The target was a bacterial XRE family transcriptional regulator, with this sequence: MFNIQLKEVHIGQEIDKRREELNMSKSEFGRLIGVPQQHVNRIFEKASIDTAKLIKISRVLDFNFFSLYCDIPNNVYAYMAAVALGDGNAMNNIGDAALASIIEQQKLKIEGMEESKTLLIDQINGLKDQISQLKSQLDDKNELINIYKQRVNQ

The starting design was a 70-residue minibinder: MSPAAREQIERLLAFARELKQMVEDFAAELREQAARDGELQPKHVERILRNEARKIENLERIIAILEAQL

The predicted pose of the binder on its target:
């Protein structure tokens, strides 16, 4: 059994740490995100933050803070979102040929799934035909039983 | 190409264009803010704008790859 453990994140502390790494004053940070300087420390004290604010903070500090909660999945949507949020690893990870190959793999997987769905539908219809035939046979046998019951009562 | 595969590529393309627009809008808003607020330090404004330009370039390459699949 896998031990599933959610990553513990104090987002305010991580934001403050990144701000310091950029040599950005709290006053400048507040101006860039539209928060009065006297309220900036409230952001750093919080373990949670609304997503709209975290998006803006990620842009201002050029760091994808959503990556602290979970790993970026290996899919094109997550890769594009990471690029837009300034994730340096996403920007370095995939050459144009590799991205085209991943997209082609997804297209082939979708086509294979559609083929499998069609085959399963055909199997279901075949089974329905078999059930109908068995019901007809059962009805025939029940009719014979009724005929024999009439003969015994004669 | 199957209709489902084409639909996936078109949805990816729409999302990539939306992300590019969001990056462009943020850059425009920051330039306007810097024009109004002379107290913003140029080094941070220039860093952010340089990074936004790089994001736009990367998203444009992704869009080109997706368009080539259609």
């Amino acid at each position: 059994m896998f031990n599933i453990q959610l990553k513990e994140v104090h987002i305010g502390q991580e934001i403050d740490k990144r701000r310091e790494e950029l040599n950005m004053s709290k006053s400048e940070f507040g101006r860039l995100i539209g928060v009065p300087q006297q309220h900036v420390n409230r952001i750093f004290e919080k373990a949670s933050i609304d997503t709209a604010k975290l998006i803006k903070i990620s842009r201002v500090l050029d760091f994808n803070f959503f990556s602290l909660y979970c790993d970026i999945p290996n899919n094109v949507y997550a890769y594009m979102a990471a690029v837009a949020l300034g994730d340096g690893n996403a920007m370095n990870n995939i050459g144009d040929a590799a991205l085209a190959s991943i997209i082609e793999q997804q297209k082939l997987k979708i086509e294979g799934m559609e083929e499998s769905k069609t085959l399963l539908i055909d199997q279901i219809n075949g089974l329905k035909d078999q059930i109908s035939q068995l019901k007809s046979q059962l009805d025939d046998k029940n009719e014979l039983i009724n005929i024999y019951k009439q003969r015994v009562n004669q | 190409m199957s209709p489902a595969a084409r639909e996936q590529i078109e949805r990816l393309l729409a999302f990539a264009r939306e992300l590019k627009q969001m990056v462009e809008d943020f850059a425009a808003e920051l330039r306007e803010q810097a024009a109004r607020d002379g107290e913003l330090q140029p080094k941070h404004v220039e860093r952010i704008l340089r990074n936004e330009a790089r994001k736009i370039e990367n998203l444009e390459r992704i869009i080109a790859i997706l368009e080539a699949q259609l």

The binder laid two helices across an extended site. The loop between them and the start of helix 2 met the target's Glu28, Arg31 and Leu32. The middle of the helices faced target Arg59, Val60 and Asp62 and the loop around Gly86. Toward its termini, the binder covered a largely hydrophobic target surface that included Tyr77, Met80, Val83, Leu99 and Ile103, and extended to Lys107 and Glu114. All structures and outcomes described here were computed, and none was checked by experiment.

Each trial was built on, and compared with, the best design at that point, called the parent. Substitutions always refer to the binder.

Trial 1 made the substitution Arg61Tyr in helix 2, where the arginine had only grazed target Asp96. The variant ranked about level with the parent and was not kept. The tyrosine lay against target Gly95 and Asp96 and hydrogen bonded to the backbone of the latter. Elsewhere, binder Arg47 gained a salt bridge to target Asp62, while binder Gln69 left target Ile103. The added contacts brought no net gain in the model.

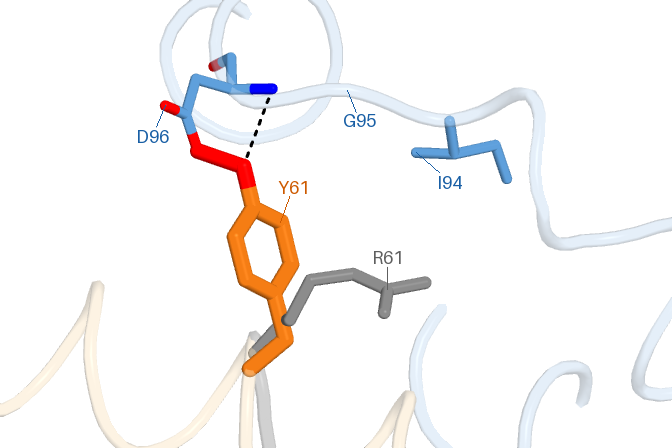
Arg61Tyr beside target Ile94, Gly95 and Asp96, with the old side chain in gray, the new one in orange and target residues in blue. These views use one predicted model apiece and draw its polar contacts as dashes; the text follows the consensus of the predictions, so the two can differ.

Trial 2 tested Phe15Leu in helix 1, replacing a ring that rested on target Tyr77 and Met80. Predicted affinity was essentially unchanged, and the parent stayed. Leucine reached the same two residues, and the bridge from binder Arg47 to target Asp62 appeared again. This patch apparently did not require an aromatic partner.

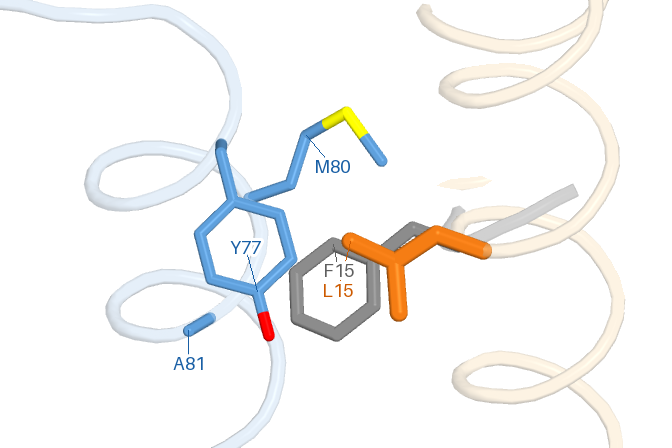
Phe15Leu with target Tyr77, Met80 and Ala81.

Trial 3 combined His44Trp and Ile62Leu, both in helix 2. The histidine had contacted target Met24 and Glu28, and the isoleucine had sat among target Tyr79, Met80 and Leu99. The pair ranked far worse. No reliable bound arrangement emerged, so there were no new contacts to examine. A bulky indole may have been hard to accommodate at position 44, and leucine may have fitted its pocket less well, but this trial could not separate the two.

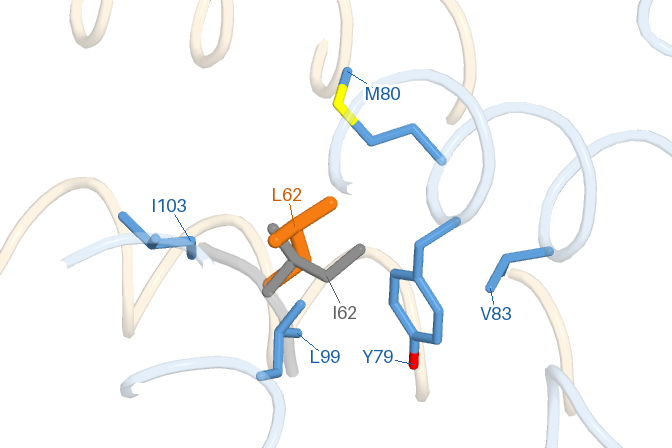
Ile62Leu among target Tyr79, Met80, Val83, Leu99 and Ile103.

In trial 4, Asp37Phe replaced a loop residue that formed a salt bridge with target Arg31, and Leu59Arg replaced a helix 2 residue lying against target Val83. By the model, this variant was much less likely to bind, and it could not be placed on the target with confidence. It both removed a charge pair and introduced a charge at a hydrophobic contact, either of which could have been costly.

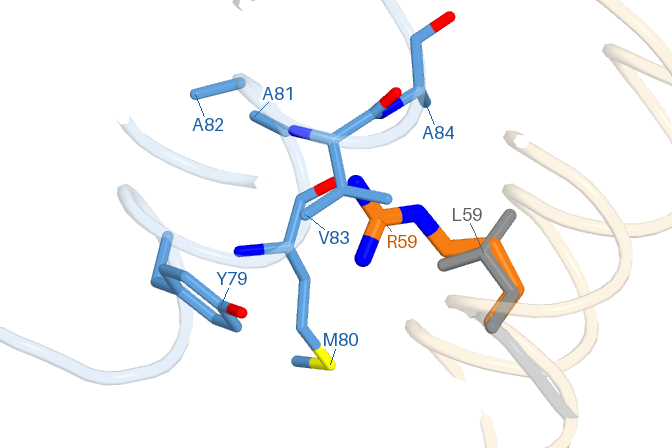
Leu59Arg overlaid on the parent's pose, with target residues Tyr79 through Ala84.

Trial 5 introduced Ala5Ile near the start of helix 1, where alanine touched target Lys107. The ranking hardly moved, so alanine remained. Isoleucine reached target Glu111 as well as Lys107, but binder Met1 lost its own contact with that lysine. Extra hydrophobic bulk probably had little to offer against these flexible, charged side chains.

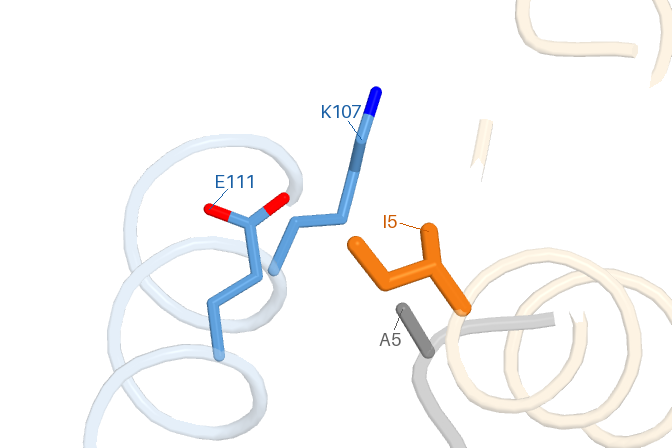
Ala5Ile next to target Lys107 and Glu111.

Trial 6 made Leu12Trp in helix 1, at a leucine that contacted target Val76, Tyr77 and Met80. The modelled interaction got stronger, and this variant became the parent. Tryptophan kept those partners and extended to target Ile103 and Gln106. Binder Gln8 also gained a hydrogen bond to target Tyr77, and binder Ile62 came against target Val83. The larger ring seems to have filled space between two helical stretches of the target that leucine could not span.

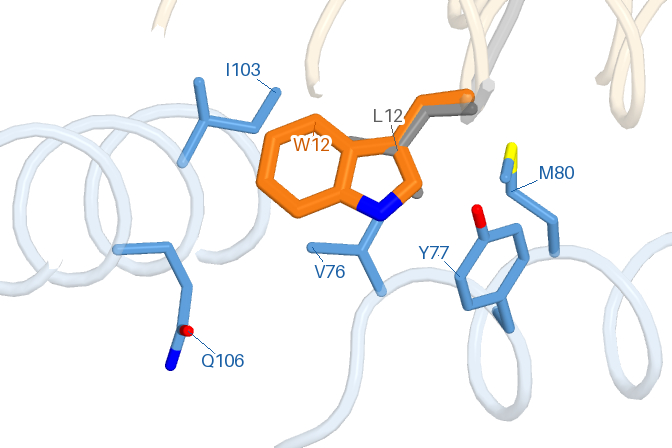
Leu12Trp with target Val76, Tyr77, Met80, Ile103 and Gln106.

Trial 7 paired Phe15Met with Leu30Ala in helix 1. The phenylalanine lay on target Tyr77 and Met80, while the leucine only brushed target Leu32. Predicted affinity decreased. Methionine kept both of the ring's partners, but alanine made no lasting contact with the target. Other contacts shifted: binder Gln41 and His44 gained hydrogen bonds to target Glu28, target Val60 exchanged binder Ile48 for Phe26, and binder Ile62 lost target Val83. Leu30 may have helped support the binder's fold, or the flexible methionine may have packed less firmly; neither substitution was tested alone.

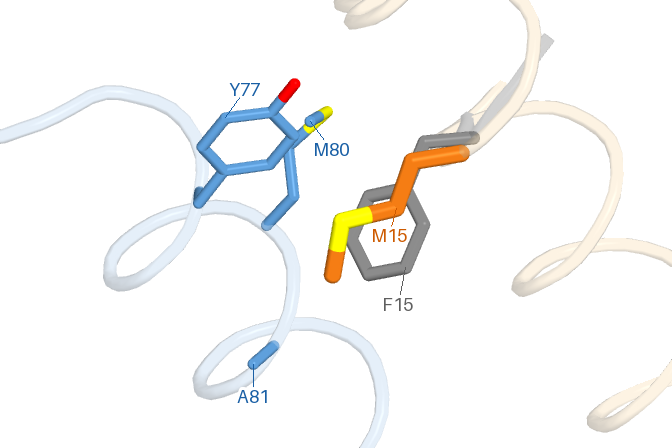
Phe15Met beside target Tyr77, Met80 and Ala81.

Trial 8 tested Ala16Leu, at a helix 1 position in marginal contact with target Met80. The substitution was computed to be strongly unfavorable. Leucine did settle against Met80, but binder Trp12 lost target Ile103, and binder Ile62 lost target Tyr79 and Met80. The likely explanation was crowding, with the larger side chain making its own contact while displacing neighbors on both helices.

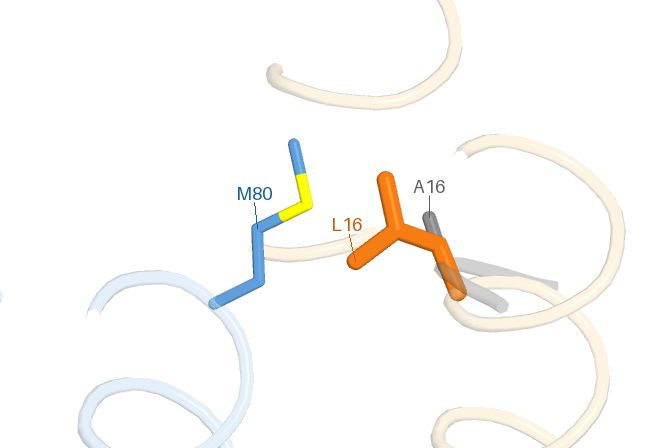
Ala16Leu and target Met80.

Trial 9 made Arg54Lys in helix 2. The arginine had paired with target Asp62 in the starting design, but in the current parent it only skimmed target Gly86 and Gly88. The variant ranked better and became the parent, now carrying Trp12 and Lys54. Lysine rested against target Gly88. Binder Asn51 gained hydrogen bonds to the target backbone at Gly86 and Gly88, and binder Asn58 gained one at Gly88. Removing the broad guanidinium group may have let this glycine-rich loop approach the two asparagines, whose amides are well suited to exposed backbone.

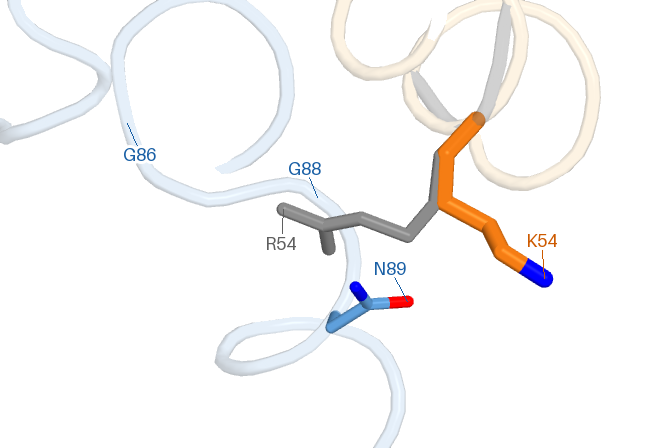
Arg54Lys near target Gly86, Gly88 and Asn89.

In trial 10, His44Asn replaced a histidine that touched target Met24 and Glu28 and hydrogen bonded to the backbone of target Asn23. The modelled interaction was about as strong as before, and the parent was retained. Asparagine held only the Met24 contact, which suggested that the histidine's other interactions contributed little on balance.

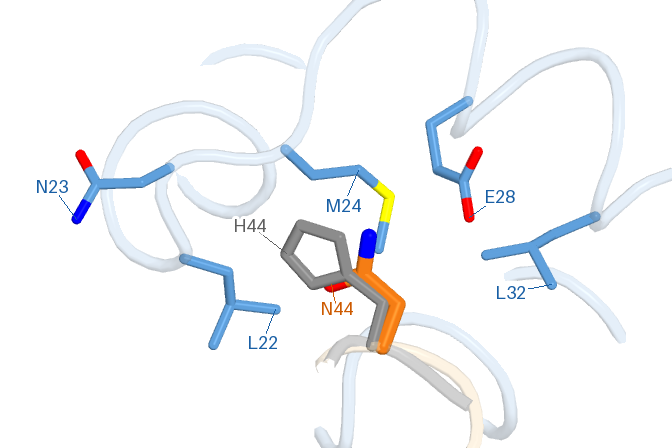
His44Asn with target Leu22, Asn23, Met24, Glu28 and Leu32.

Trial 11 put Glu39Ile into the binder's loop, where glutamate lay along target Arg31 and formed a salt bridge with it. Predicted affinity held steady, and the substitution was not adopted. Isoleucine preserved the packing without the charge pair. Exposed salt bridges often yield little because water competes for both partners, and binder Asp37 offered the arginine another acid.

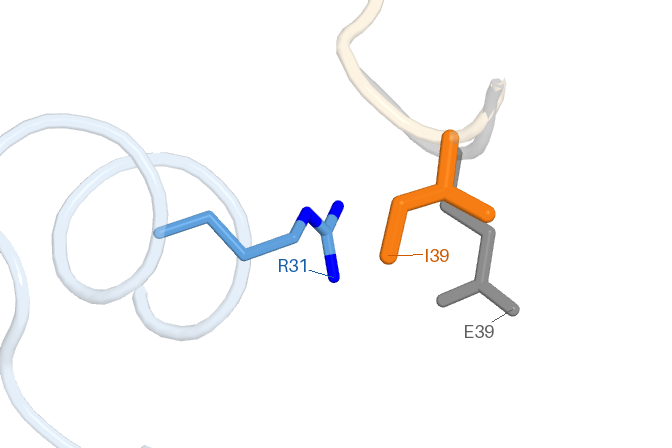
Glu39Ile beside target Arg31.

Trial 12 tested Ile62Leu alone. In the parent, this isoleucine fitted among target Tyr79, Met80, Val83 and Leu99. The variant ranked worse. Leucine lost Val83 while keeping the others, and since the two side chains are equal in size, the position of the branch probably mattered. The drop was smaller than in trial 3, hinting that His44Trp had added to that loss, although the parents differed.

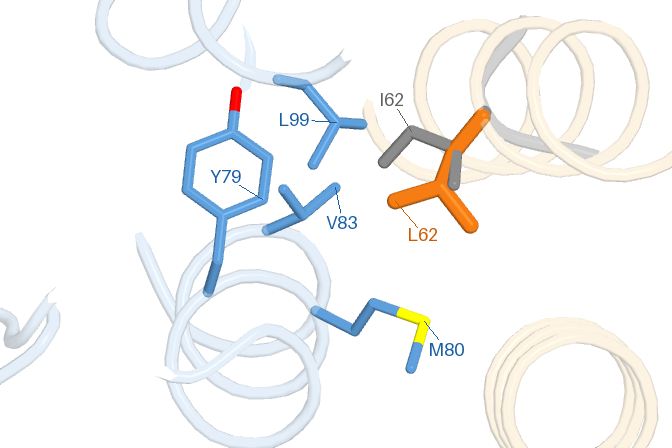
Ile62Leu with target Tyr79, Met80, Val83 and Leu99.

Trial 13 made Leu59Ala, shortening the helix 2 side chain that met target Val83. The modelled interaction got weaker. Alanine scarcely reached the valine, and binder Leu19 lost target Ala84. Binder Lys55 picked up contact with target Val83 and a hydrogen bond to the backbone of target Gly86, but these apparently could not replace the hydrophobic cover that leucine had provided.

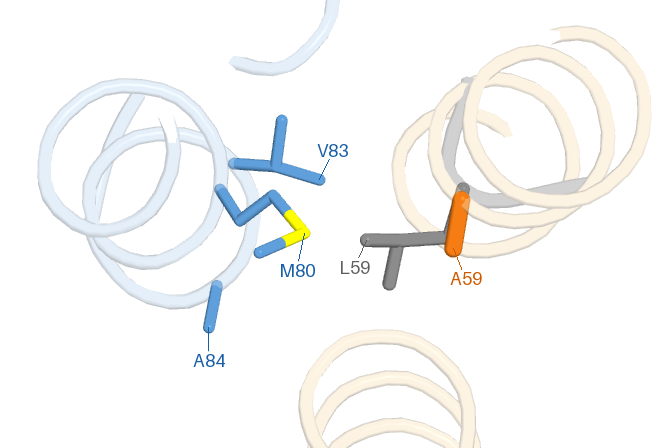
Leu59Ala near target Met80, Val83 and Ala84.

Trial 14 combined Arg47Tyr with Leu59Ala in helix 2. The arginine had touched target Leu22, hydrogen bonded to the backbone of target Val60 and formed a salt bridge with target Asp62; the leucine had covered target Val83. Predicted affinity fell sharply, and the model found no dependable placement for the binder. Leu59Ala alone had cost less on the same parent, so Arg47Tyr likely added to the damage, perhaps because tyrosine could not reproduce the arginine's charge pairing and hydrogen-bond geometry.

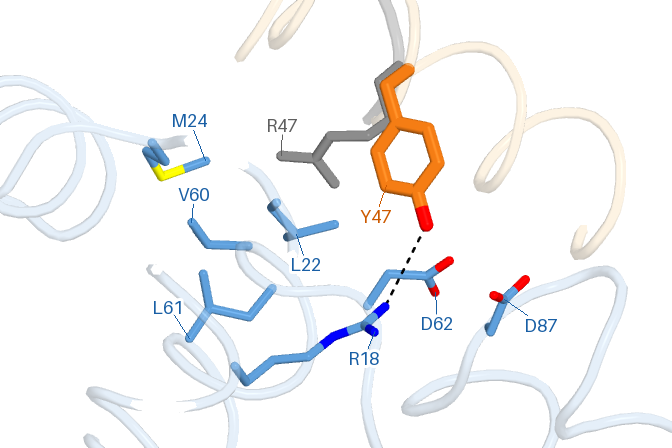
Arg47Tyr with nearby target residues, including Leu22, Val60 and Asp62.

Trial 15 introduced Ile48Leu and Lys55Arg in helix 2. The isoleucine sat against target Leu32 and Val60, while the lysine lay along target Ala84 and Leu85 and hydrogen bonded to their backbone. Together the substitutions ranked far worse. Leucine kept the same partners. Arginine left Ala84, bonding instead to the target backbone at Leu85 and Gly86 and forming a salt bridge with target Asp62, and binder Arg47 lost its hydrogen bond to target Val60. The new arginine may have disturbed the polar network around Asp62, although altered branching at position 48 could also have been responsible.

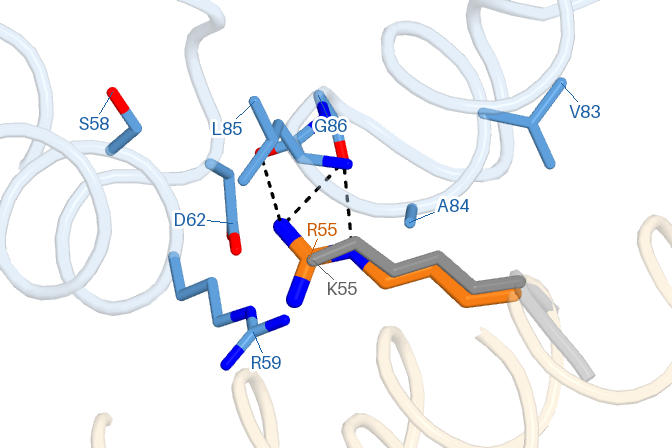
Lys55Arg with target residues including Arg59, Asp62, Ala84, Leu85 and Gly86.

In trial 16, Glu39Gly removed the loop side chain that packed and paired with target Arg31. The change was computed to be roughly neutral, and the parent stood. Glycine made only glancing contact with the arginine. Taken with the isoleucine variant, this implied that neither charge nor bulk at position 39 mattered much.

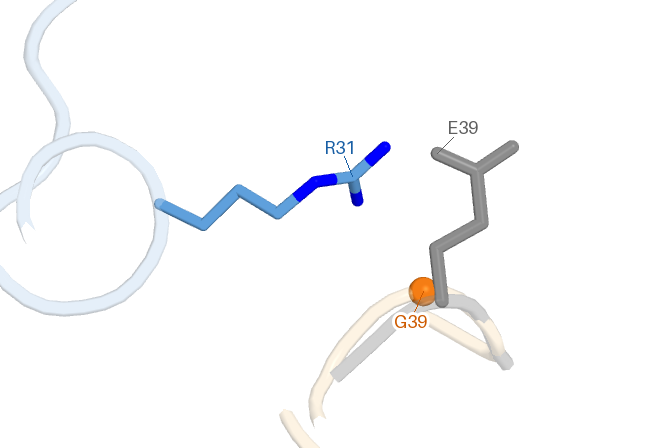
Glu39Gly and target Arg31.

Trial 17 made Ile62Glu, at the position surrounded by target Tyr79, Met80, Val83 and Leu99. The model judged this variant less likely to bind. Of those partners, glutamate retained only Leu99, although binder Ala16 gained contact with target Met80. A carboxylate is costly to remove from water and probably suited this nonpolar pocket poorly. As with leucine, the predicted loss came with less complete contact across the pocket.

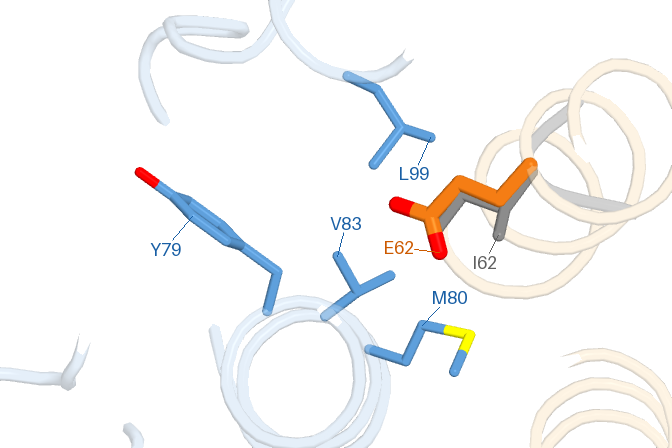
Ile62Glu among target Tyr79, Met80, Val83 and Leu99.

Trial 18 tested Ala4Glu at the start of helix 1, where alanine touched target Glu114. It ranked about the same as the parent and was not carried forward. The new glutamate stayed in contact with Glu114, bringing two negative charges close together. Solvent at this edge of the site may have screened the repulsion.

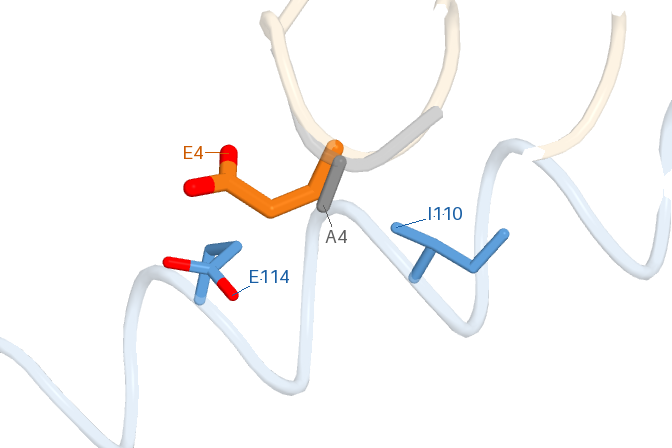
Ala4Glu beside target Ile110 and Glu114.

Trial 19 paired Met22Glu in helix 1 with His44Asn in helix 2. The methionine had made only faint contact with target Arg59, and the histidine had engaged target Met24, Glu28 and the backbone of Asn23. Predicted affinity increased, and both substitutions were kept. Binder Glu22 formed a salt bridge with target Arg59, while binder Asn44 touched target Met24 and hydrogen bonded to Glu28. Binder Lys43 gained a bond to the target's Asn23 backbone, and binder Lys55 now lay near the like charge of target Arg59. Because His44Asn alone had been neutral on this parent, the gain probably came from the new charge pair, either by itself or together with the asparagine.

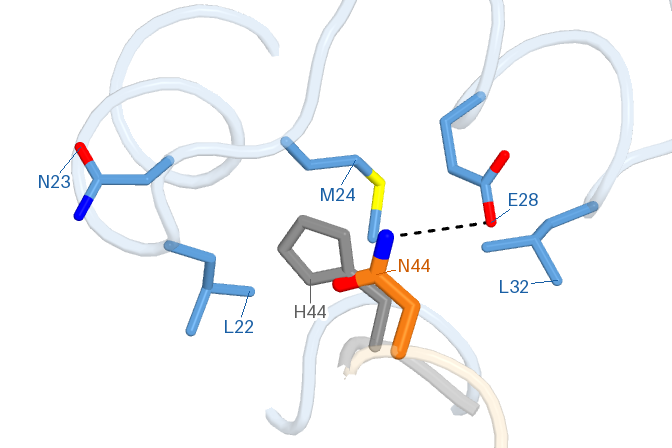
His44Asn near target Leu22, Asn23, Met24, Glu28 and Leu32.

The best design overall came from trial 19 and carried Leu12Trp, Met22Glu, His44Asn and Arg54Lys. It ranked far better than the starting design, and its interface was predicted with confidence. Its sequence was: MSPAAREQIERWLAFARELKQEVEDFAAELREQAARDGELQPKNVERILRNEAKKIENLERIIAILEAQL

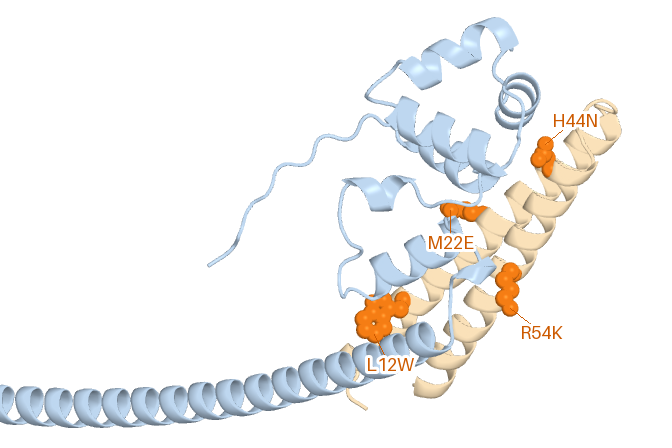
The whole final complex, with the target in pale blue, the binder in pale orange and the side chains that differ from the start as orange spheres.

On the hydrophobic surface around target Met80, the predictions favored a closely matched set of binder side chains: tryptophan at 12 to reach across to target Ile103, isoleucine at 62 in preference to leucine or glutamate, and leucine at 59 to cover target Val83. Binder position 16 did much better with a small alanine than with leucine, while position 15 accepted either phenylalanine or leucine.

In the polar middle of the site, the predictions favored lysine over arginine at binder position 54, with binder Asn51 and Asn58 bonding to the target's loop backbone. They also supported an acid at 22 facing target Arg59, and retention of binder Arg47, Ile48 and Lys55, though that evidence came from paired substitutions. Binder positions 4, 5, 39 and 61 were indifferent to the replacements tried, and 44 accepted histidine or asparagine. By the model, the changes to avoid were crowding beside target Met80, shortening or charging the side chains that met its hydrophobic surroundings, and assuming that a chemically similar residue would fit a closely packed position equally well.